# Designing a minibinder against a bacterial GNAT acetyltransferase

The site on this bacterial GNAT family acetyltransferase poses a problem of mixed chemistry. Aromatic and aliphatic side chains lie among arginines, a lysine and polar backbone groups. A binder must cover the nonpolar surface without stranding polar groups away from water.

Target sequence: MALIEAGTPVGILAHAEGRTVGWCSVAPRETYRKLSRQQDDTEAGIWSIVCFYVPKASRGSGLASALLDAAIDHAFANGARTIEAYPVDKASPSYRFMGFRNMFVARGFHEIGMAGSRRHVMRLER

Starting binder, 94 residues: NENSREARRFLRLKRRLMGRLMKLVAEEPLVSESEEYDEKLEELALKFLNEALDIRNNKSLSPLEKIRKLRKAYKKAMRKFEKIVREHEEEERQ

The predicted pose of the binder on its target:
């Protein structure tokens, strides 16, 4: 069983048998400078989930879902009012690193637009 | 006591350095369409995270030795990160 914990200011780590085996990056949106072009004060309390690492051998095991659930809990526990994510469709040949849209829909995220041609901009509010 | 203080310093440093590398690695895929590049960055991050974990758990090391080893491991990871980024940028220009 993987142990999921917040191991850094910007991420959630999964551990199994004394090793880090996966991770998810989550932090206030302004932490990610490549995302922070349109920040304003009406969007205070936004945290971004931007990245998943799940080894190919672990895909389909529920690890990505567990990391996502832990990232959501972590963000809200630390003051997020809104969580924003940028997943792709499962068939997309790029940006798979950002997660797949269906995982976020299953957790109640709603789509507010697109970033480029492939990334869905999705939000979950508390 | 001094040993407890240095142990807290190690933990703070570990969190900071892991956060810096994870942030850098997480940001590159936001603008990349290369799966190979993304995988190289992911493997780099995972390697450093496990090195940091190994250092933390090594009972043969004092807190100061852990700090020194962690900084060395981070410097190595950053050199590799910069190389991966540079090689990718060169490939994109061609």
């Amino acid at each position: 069983m993987a142990l999921i914990e917040a191991g850094t200011p910007v991420g959630i780590l999964a551990h199994a048998e004394g090793r880090t085996v996966g991770w998810c990056s989550v932090a206030p949106r302004e932490t990610y400078r490549k995302l922070s072009r349109q920040q304003d004060d009406t969007e205070a309390g936004i945290w971004s989930i931007v990245c998943f690492y799940v080894p190919k051998a672990s895909r389909g095991s529920g690890l990505a879902s567990a990391l996502l659930d832990a990232a959501i809990d972590h963000a809200f526990a630390n003051g997020a009012r809104t969580i924003e994510a940028y997943p792709v469709d499962k068939a997309s040949p790029s940006y798979r690193f950002m997660g797949f849209r269906n995982m976020f829909v299953a957790r109640g995220f709603h789509e507010i637009g697109m970033a480029g041609s492939r990334r869905h901009v999705m939000r979950l509010e508390r | 006591n001094e040993n407890s203080r240095e142990a807290r310093r190690f933990l703070r440093l570990k969190r900071r350095l892991m956060g810096r590398l994870m942030k850098l690695v997480a940001e590159e895929p936001l603008v990349s369409e290369s799966e190979e590049y993304d995988e190289k960055l992911e493997e780099l991050a995972l390697k450093f995270l496990n090195e940091a974990l190994d250092i933390r758990n090594n009972k043969s090391l004092s807190p100061l030795e852990k700090i020194r080893k962690l900084r060395k491991a981070y410097k190595k990871a950053m050199r590799k990160f910069e190389k991966i980024v540079r090689e990718h940028e060169e490939e994109e220009r061609q």

All structures and effects described here are computed, and none has been confirmed by experiment. Mutations always belong to the binder, and target residues are marked as such. Each mutant is made from, and compared with, the best design so far, called the working design.

## Mutant 1

Problem: What do L46Q and L49I do in helix 2?

Solution: The modelled interface deteriorates sharply. In the starting design, L46 lies against target T20, V21 and Y53, and L49 against target T20 and W23. The mutant cannot be placed reliably, so its contacts are unknown. A polar amide and a β-branched side chain may fit this largely nonpolar patch poorly, but their effects cannot be separated.

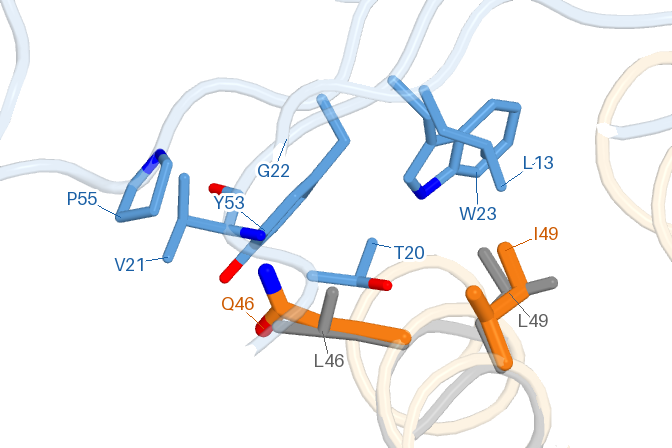
L46Q and L49I overlaid on the earlier pose near target T20, W23 and Y53, with old side chains gray, new ones orange and target residues blue. These views use one predicted model apiece and draw its polar contacts as dashes; the text counts only contacts that most of the models share.

## Mutant 2

Problem: What does L49Q do alone?

Solution: The modelled interface deteriorates. Glutamine still touches target T20 and adds a hydrogen bond to it, but gives up leucine's contact with target W23. Binder M22 also loses target L13. The new hydrogen bond, even with a new salt bridge elsewhere, apparently cannot repay the lost nonpolar packing.

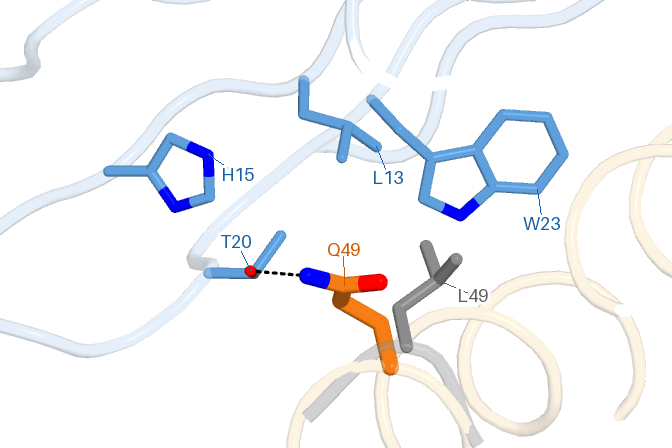
L49Q beside target L13, T20 and W23.

## Mutant 3

Problem: How does helix 2 respond to L46M with L49H?

Solution: A large deterioration of the modelled interface follows, and no dependable binding position emerges. Methionine is nonpolar but more flexible than leucine, while histidine is flat and polar. Either could disturb the leucines' fit around target T20 and W23.

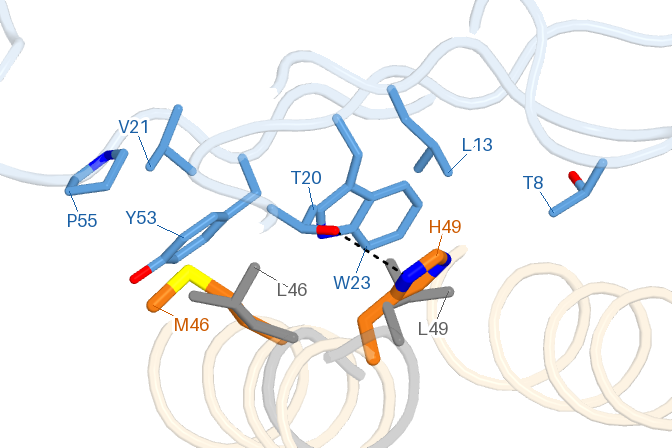
L46M and L49H near target T20, V21, W23 and Y53.

## Mutant 4

Problem: What follows from K14Y and L30A in helix 1?

Solution: The modelled interface deteriorates. Neither residue at position 14 holds a steady target contact. L30 nestles against target L35 and M98, whereas alanine only grazes target L35, Y95 and R119. The binder shifts, and its M18 and M22 lose contacts. Shortening L30 is the likelier cause, though it is not tested alone.

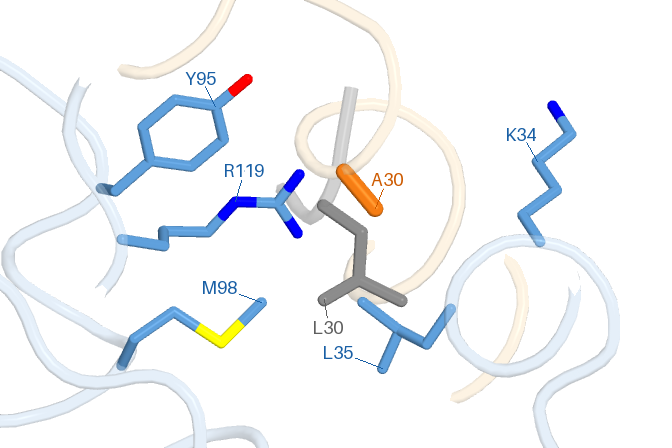
L30A near target L35, Y95, M98 and R119.

## Mutant 5

Problem: What happens with R15S in helix 1 and L53W in helix 2?

Solution: Together they make the modelled interface deteriorate. Arginine and serine both merely brush the target around G7 and T8. Tryptophan trades leucine's contact with target R19 for one with target H15 and a hydrogen bond to the target G18 backbone. Binder M22 loses target T8. The bulky ring may unsettle the fit, but R15S could also contribute.

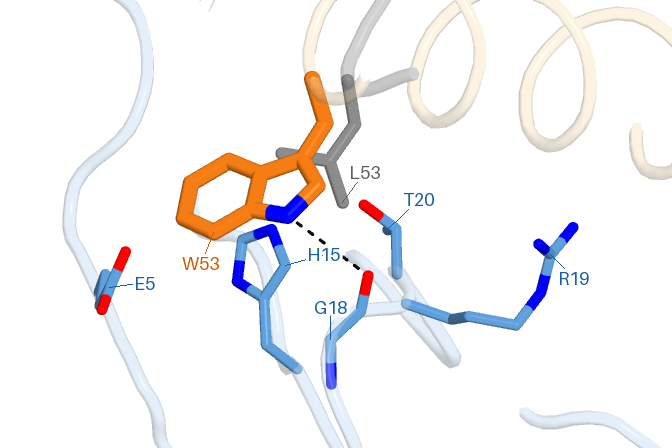
L53W near target H15, G18 and R19.

## Mutant 6

Problem: How do R15M in helix 1 and N50L in helix 2 fare?

Solution: The modelled interface deteriorates severely, leaving the binder's placement uncertain. R15 has little contact to lose, but N50 rests against target R19 and T20 and hydrogen-bonds to the latter's backbone. A leucine side chain cannot make that bond, so N50L is the stronger suspect.

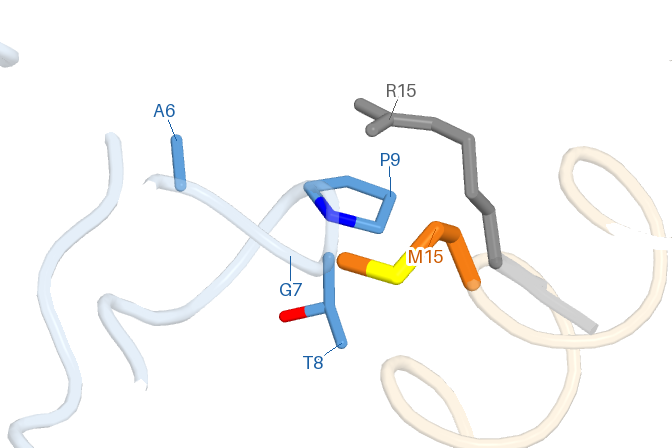
R15M overlaid on the earlier pose near target G7, T8 and P9.

## Mutant 7

Problem: What is the effect of E42A in helix 2?

Solution: The modelled interface improves. Alanine touches target Y53 and F97 just as glutamate does, so the contact partners alone do not explain the gain. A plausible reason is that a methyl group sits between aromatic rings more comfortably than a carboxylate, which is costly to strip of water. E42A enters the working design.

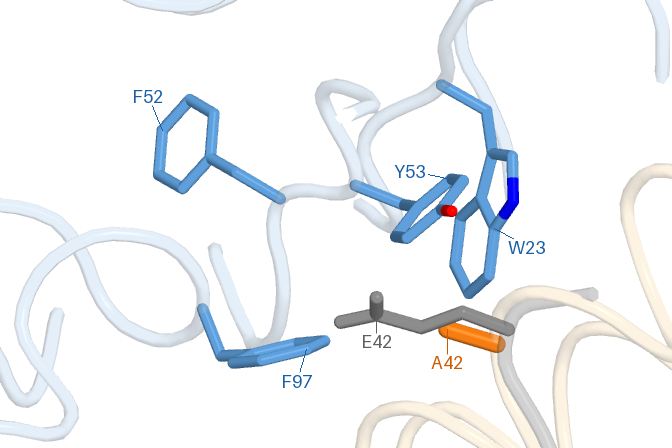
E42A among target W23, Y53 and F97.

## Mutant 8

Problem: What comes of M22F in helix 1 with D38N and A45N in helix 2?

Solution: With these three, the modelled interface improves. Phenylalanine keeps methionine's contacts with target G11, L13 and W23, gives up target T8, and adds target V10, C24 and S25. N38 sheds a charge while staying against target F97, and N45 makes lighter contact with target W23 than alanine does. The ring's broader coverage is an attractive explanation, but no mutation is isolated. All three are carried forward.

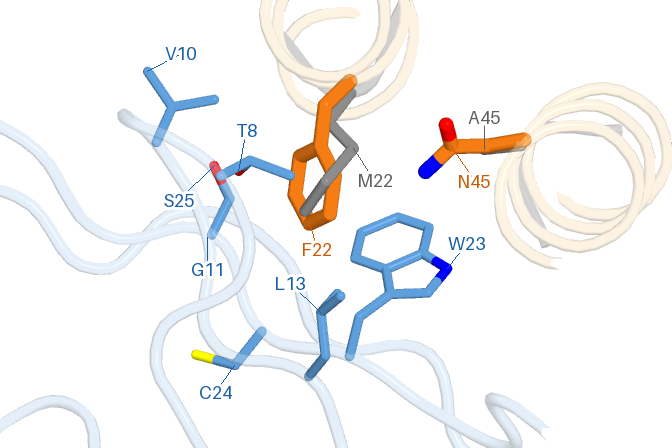
M22F and A45N near target V10, L13, W23, C24 and S25.

## Mutant 9

Problem: What does N50H do in helix 2?

Solution: It makes the modelled interface deteriorate. Histidine preserves asparagine's contacts, including the bond to the target T20 backbone, and adds a hydrogen bond to target R19. Helix 2 gains contact with target W23, but in helix 1, F22 loses target C24 and V25 loses target W23. The larger ring may reseat the binder at helix 1's expense.

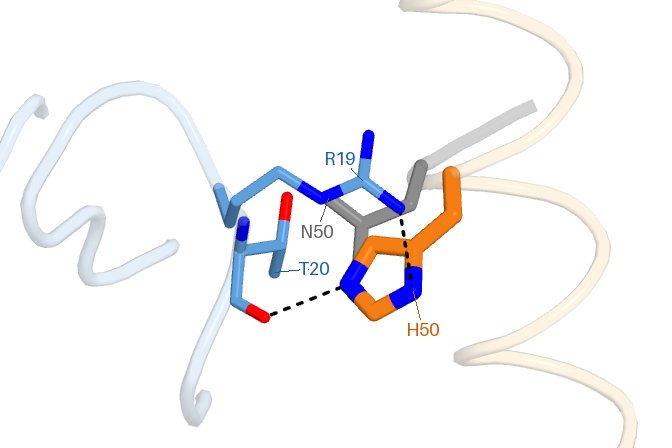
N50H beside target R19 and T20.

## Mutant 10

Problem: What results from P29G in helix 1 with L49K and N50A in helix 2?

Solution: The modelled interface deteriorates greatly, and no trustworthy complex is predicted. Glycine removes the ring that meets target C51 and F97, lysine brings charge to a nonpolar position by target T20, and alanine removes the amide that bonds to that residue's backbone. Any of these could matter.

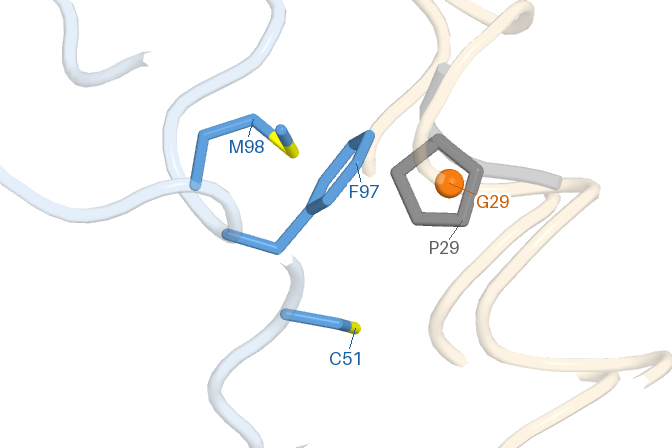
P29G near target C51, F97 and M98.

## Mutant 11

Problem: What do E27R in helix 1 and E35R and E43F in helix 2 bring about?

Solution: A steep deterioration of the modelled interface results. E27 touches target Y32 and K34 and bonds to the backbone of target R33 and K34, whereas R27 puts positive charge near target R33. Binder R35 replaces a lightly contacting glutamate and approaches target R59 and R96. Position 43 only skims target Y53 either way. Charge repulsion is the probable cause.

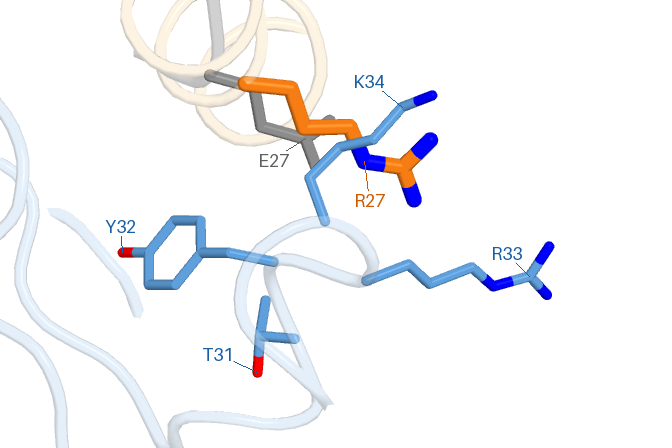
E27R near target Y32, R33 and K34.

## Mutant 12

Problem: How do R15V in helix 1 and N45F in helix 2 affect the design?

Solution: The modelled interface deteriorates markedly. Valine weakens arginine's contact with target P9. Phenylalanine engages target W23 more fully than asparagine, yet binder F22 loses target L13 and C24. Two binder rings may crowd each other around the tryptophan, although R15V cannot be ruled out.

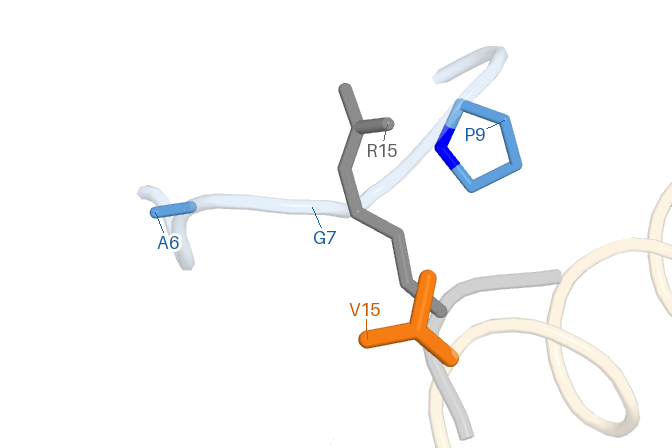
R15V near target G7 and P9.

## Mutant 13

Problem: What happens when helix 1 receives P29I and V31T?

Solution: The modelled interface improves. Isoleucine keeps proline's contact with target F97 but not with target C51, and threonine, like valine, lies against target K34. Binder A42 gains a backbone hydrogen bond to target W23 and binder E43 bonds to target Y53, while binder E28 loses its salt bridge to target K34. Replacing rigid proline may let the helices settle differently, but the credit belongs to the pair. Both join the working design.

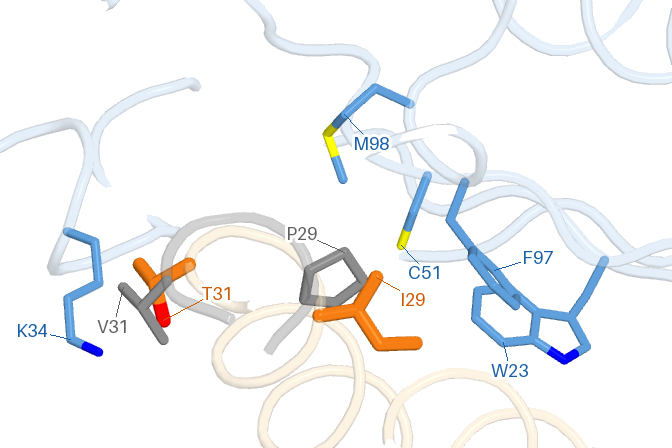
P29I and V31T near target K34, C51 and F97.

## Mutant 14

Problem: What is the result of E33A in the loop between the helices and N50F in helix 2?

Solution: The modelled interface deteriorates heavily. Alanine retains contact with target Y95 but loses glutamate's hydrogen bond to target S94 and salt bridge to target R118. Phenylalanine touches target R19 but abandons target T20 and its backbone bond. With polar links removed at two places, neither mutation can be singled out.

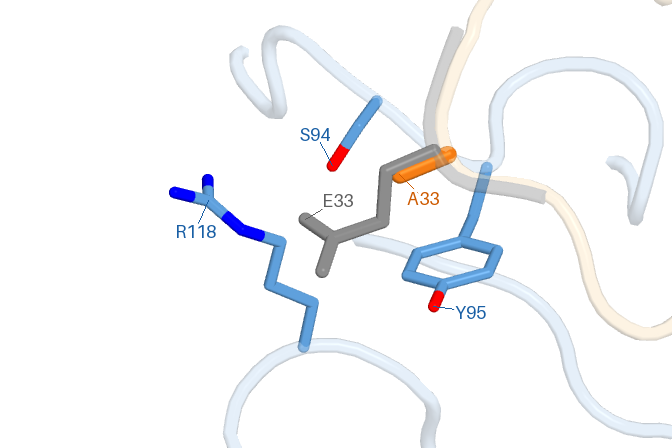
E33A near target S94, Y95 and R118.

## Mutant 15

Problem: How does helix 2 take N38E, L49F and N50S?

Solution: Here the modelled interface deteriorates substantially. E38 stays against target F97 but now carries a charge. F49 meets target L13, T20 and W23, as leucine does. Serine keeps the bond to the target T20 backbone but loses asparagine's packing against target R19 and T20. Added charge, added bulk and lost packing are all possible causes.

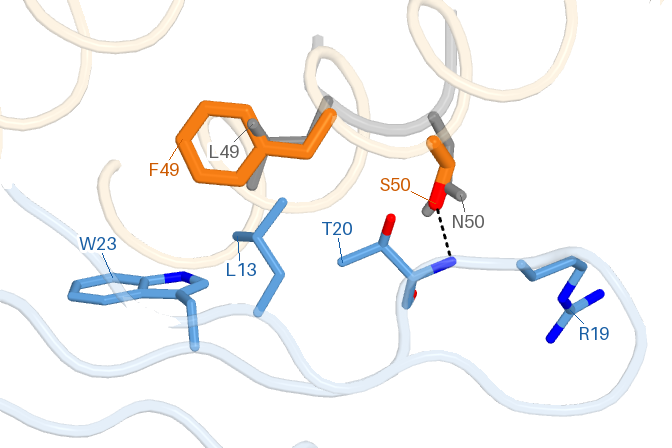
L49F and N50S near target L13, R19, T20 and W23.

## Mutant 16

Problem: What do G19A in helix 1 and E33P in the loop do?

Solution: The modelled interface is essentially unchanged, and neither mutation is kept. Alanine firms up glycine's faint contact with target P9. Proline touches target Y95 but forfeits the bonds to target S94 and R118. Those bonds therefore seem dispensable, unless G19A or a stiffer loop compensates. This points toward N50F as the greater problem in mutant 14.

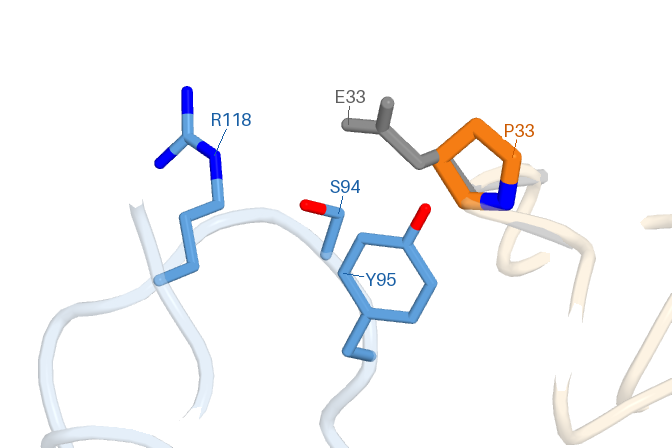
E33P near target S94, Y95 and R118.

## Mutant 17

Problem: What is the effect of S32N in the loop?

Solution: The modelled interface holds about level. Serine and asparagine both only graze target Y95, so exchanging these small polar residues probably alters little. The working design keeps serine.

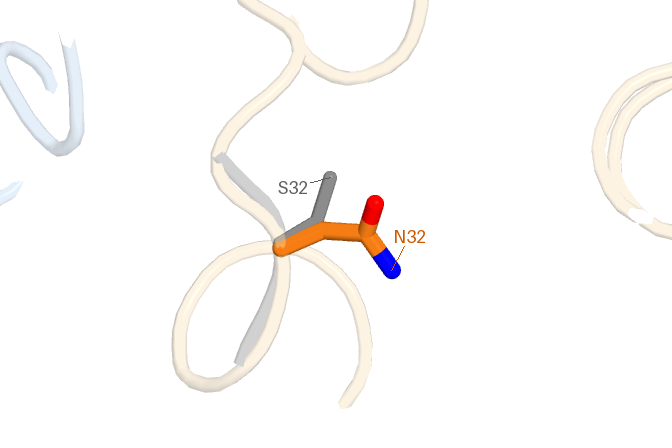
S32N, with no target residue close enough to be drawn.

## Mutant 18

Problem: What follows from K23H and I29V in helix 1?

Solution: No clear change appears in the modelled interface. Lysine scarcely reaches target V10 and T31, while histidine rests against the latter and bonds to its backbone. Valine keeps isoleucine's contact with target F97 and adds target C51. These extra contacts bring no evident benefit, and neither mutation is retained.

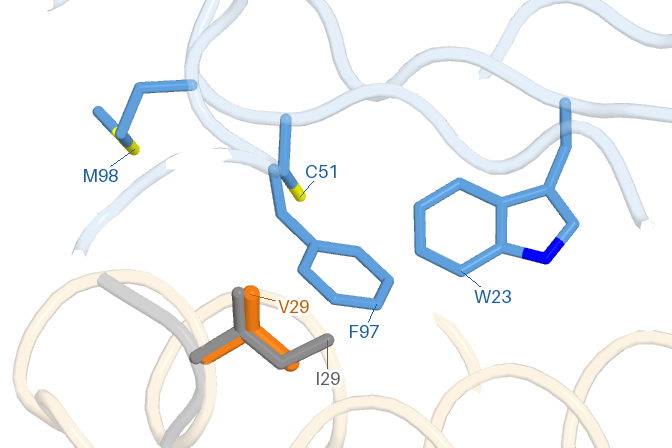
I29V near target W23, C51, F97 and M98.

## The final design

The best design is mutant 13, which carries M22F, P29I, V31T, D38N, E42A and A45N. Its interface is confidently predicted and greatly improved over the starting model.

Final sequence: NENSREARRFLRLKRRLMGRLFKLVAEEILTSESEEYNEKLAELNLKFLNEALDIRNNKSLSPLEKIRKLRKAYKKAMRKFEKIVREHEEEERQ

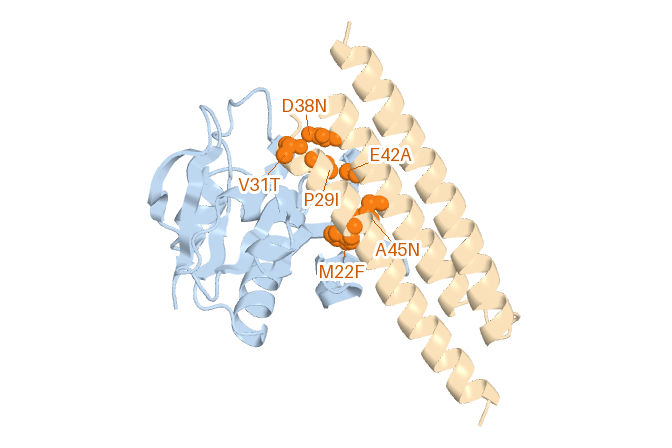
The final complex, with the target pale blue, the binder pale orange and side chains that differ from the start as orange spheres.

## What this target wants from a binder

The predictions favor a nonpolar center around target W23, Y53 and F97, with polar contacts at its edges. Binder F22 spreads over target L13, W23 and their neighbors, leucines at 46 and 49 cover target T20 and W23, and L30 meets target L35 and M98. Position 42 does better with alanine than glutamate, and position 29 accommodates isoleucine or valine. Only the preferences at 42, 49 and 50 rest on single mutations, so the others are less certain.

At binder position 50, the predictions favor asparagine, which combines a compact fit with a bond to the target T20 backbone. Every mutant replacing it does worse, even those keeping that bond. Glutamates at binder positions 27 and 35 suit the nearby target arginines, while loop positions 32 and 33 appear more tolerant.

The models argue against polar replacements for the central leucines, shortening L30, arginines at 27 and 35, and bulky rings at 45 or 53. Above all, they favor preserving the fit of both helices, since an added hydrogen bond does not pay when packing is lost elsewhere.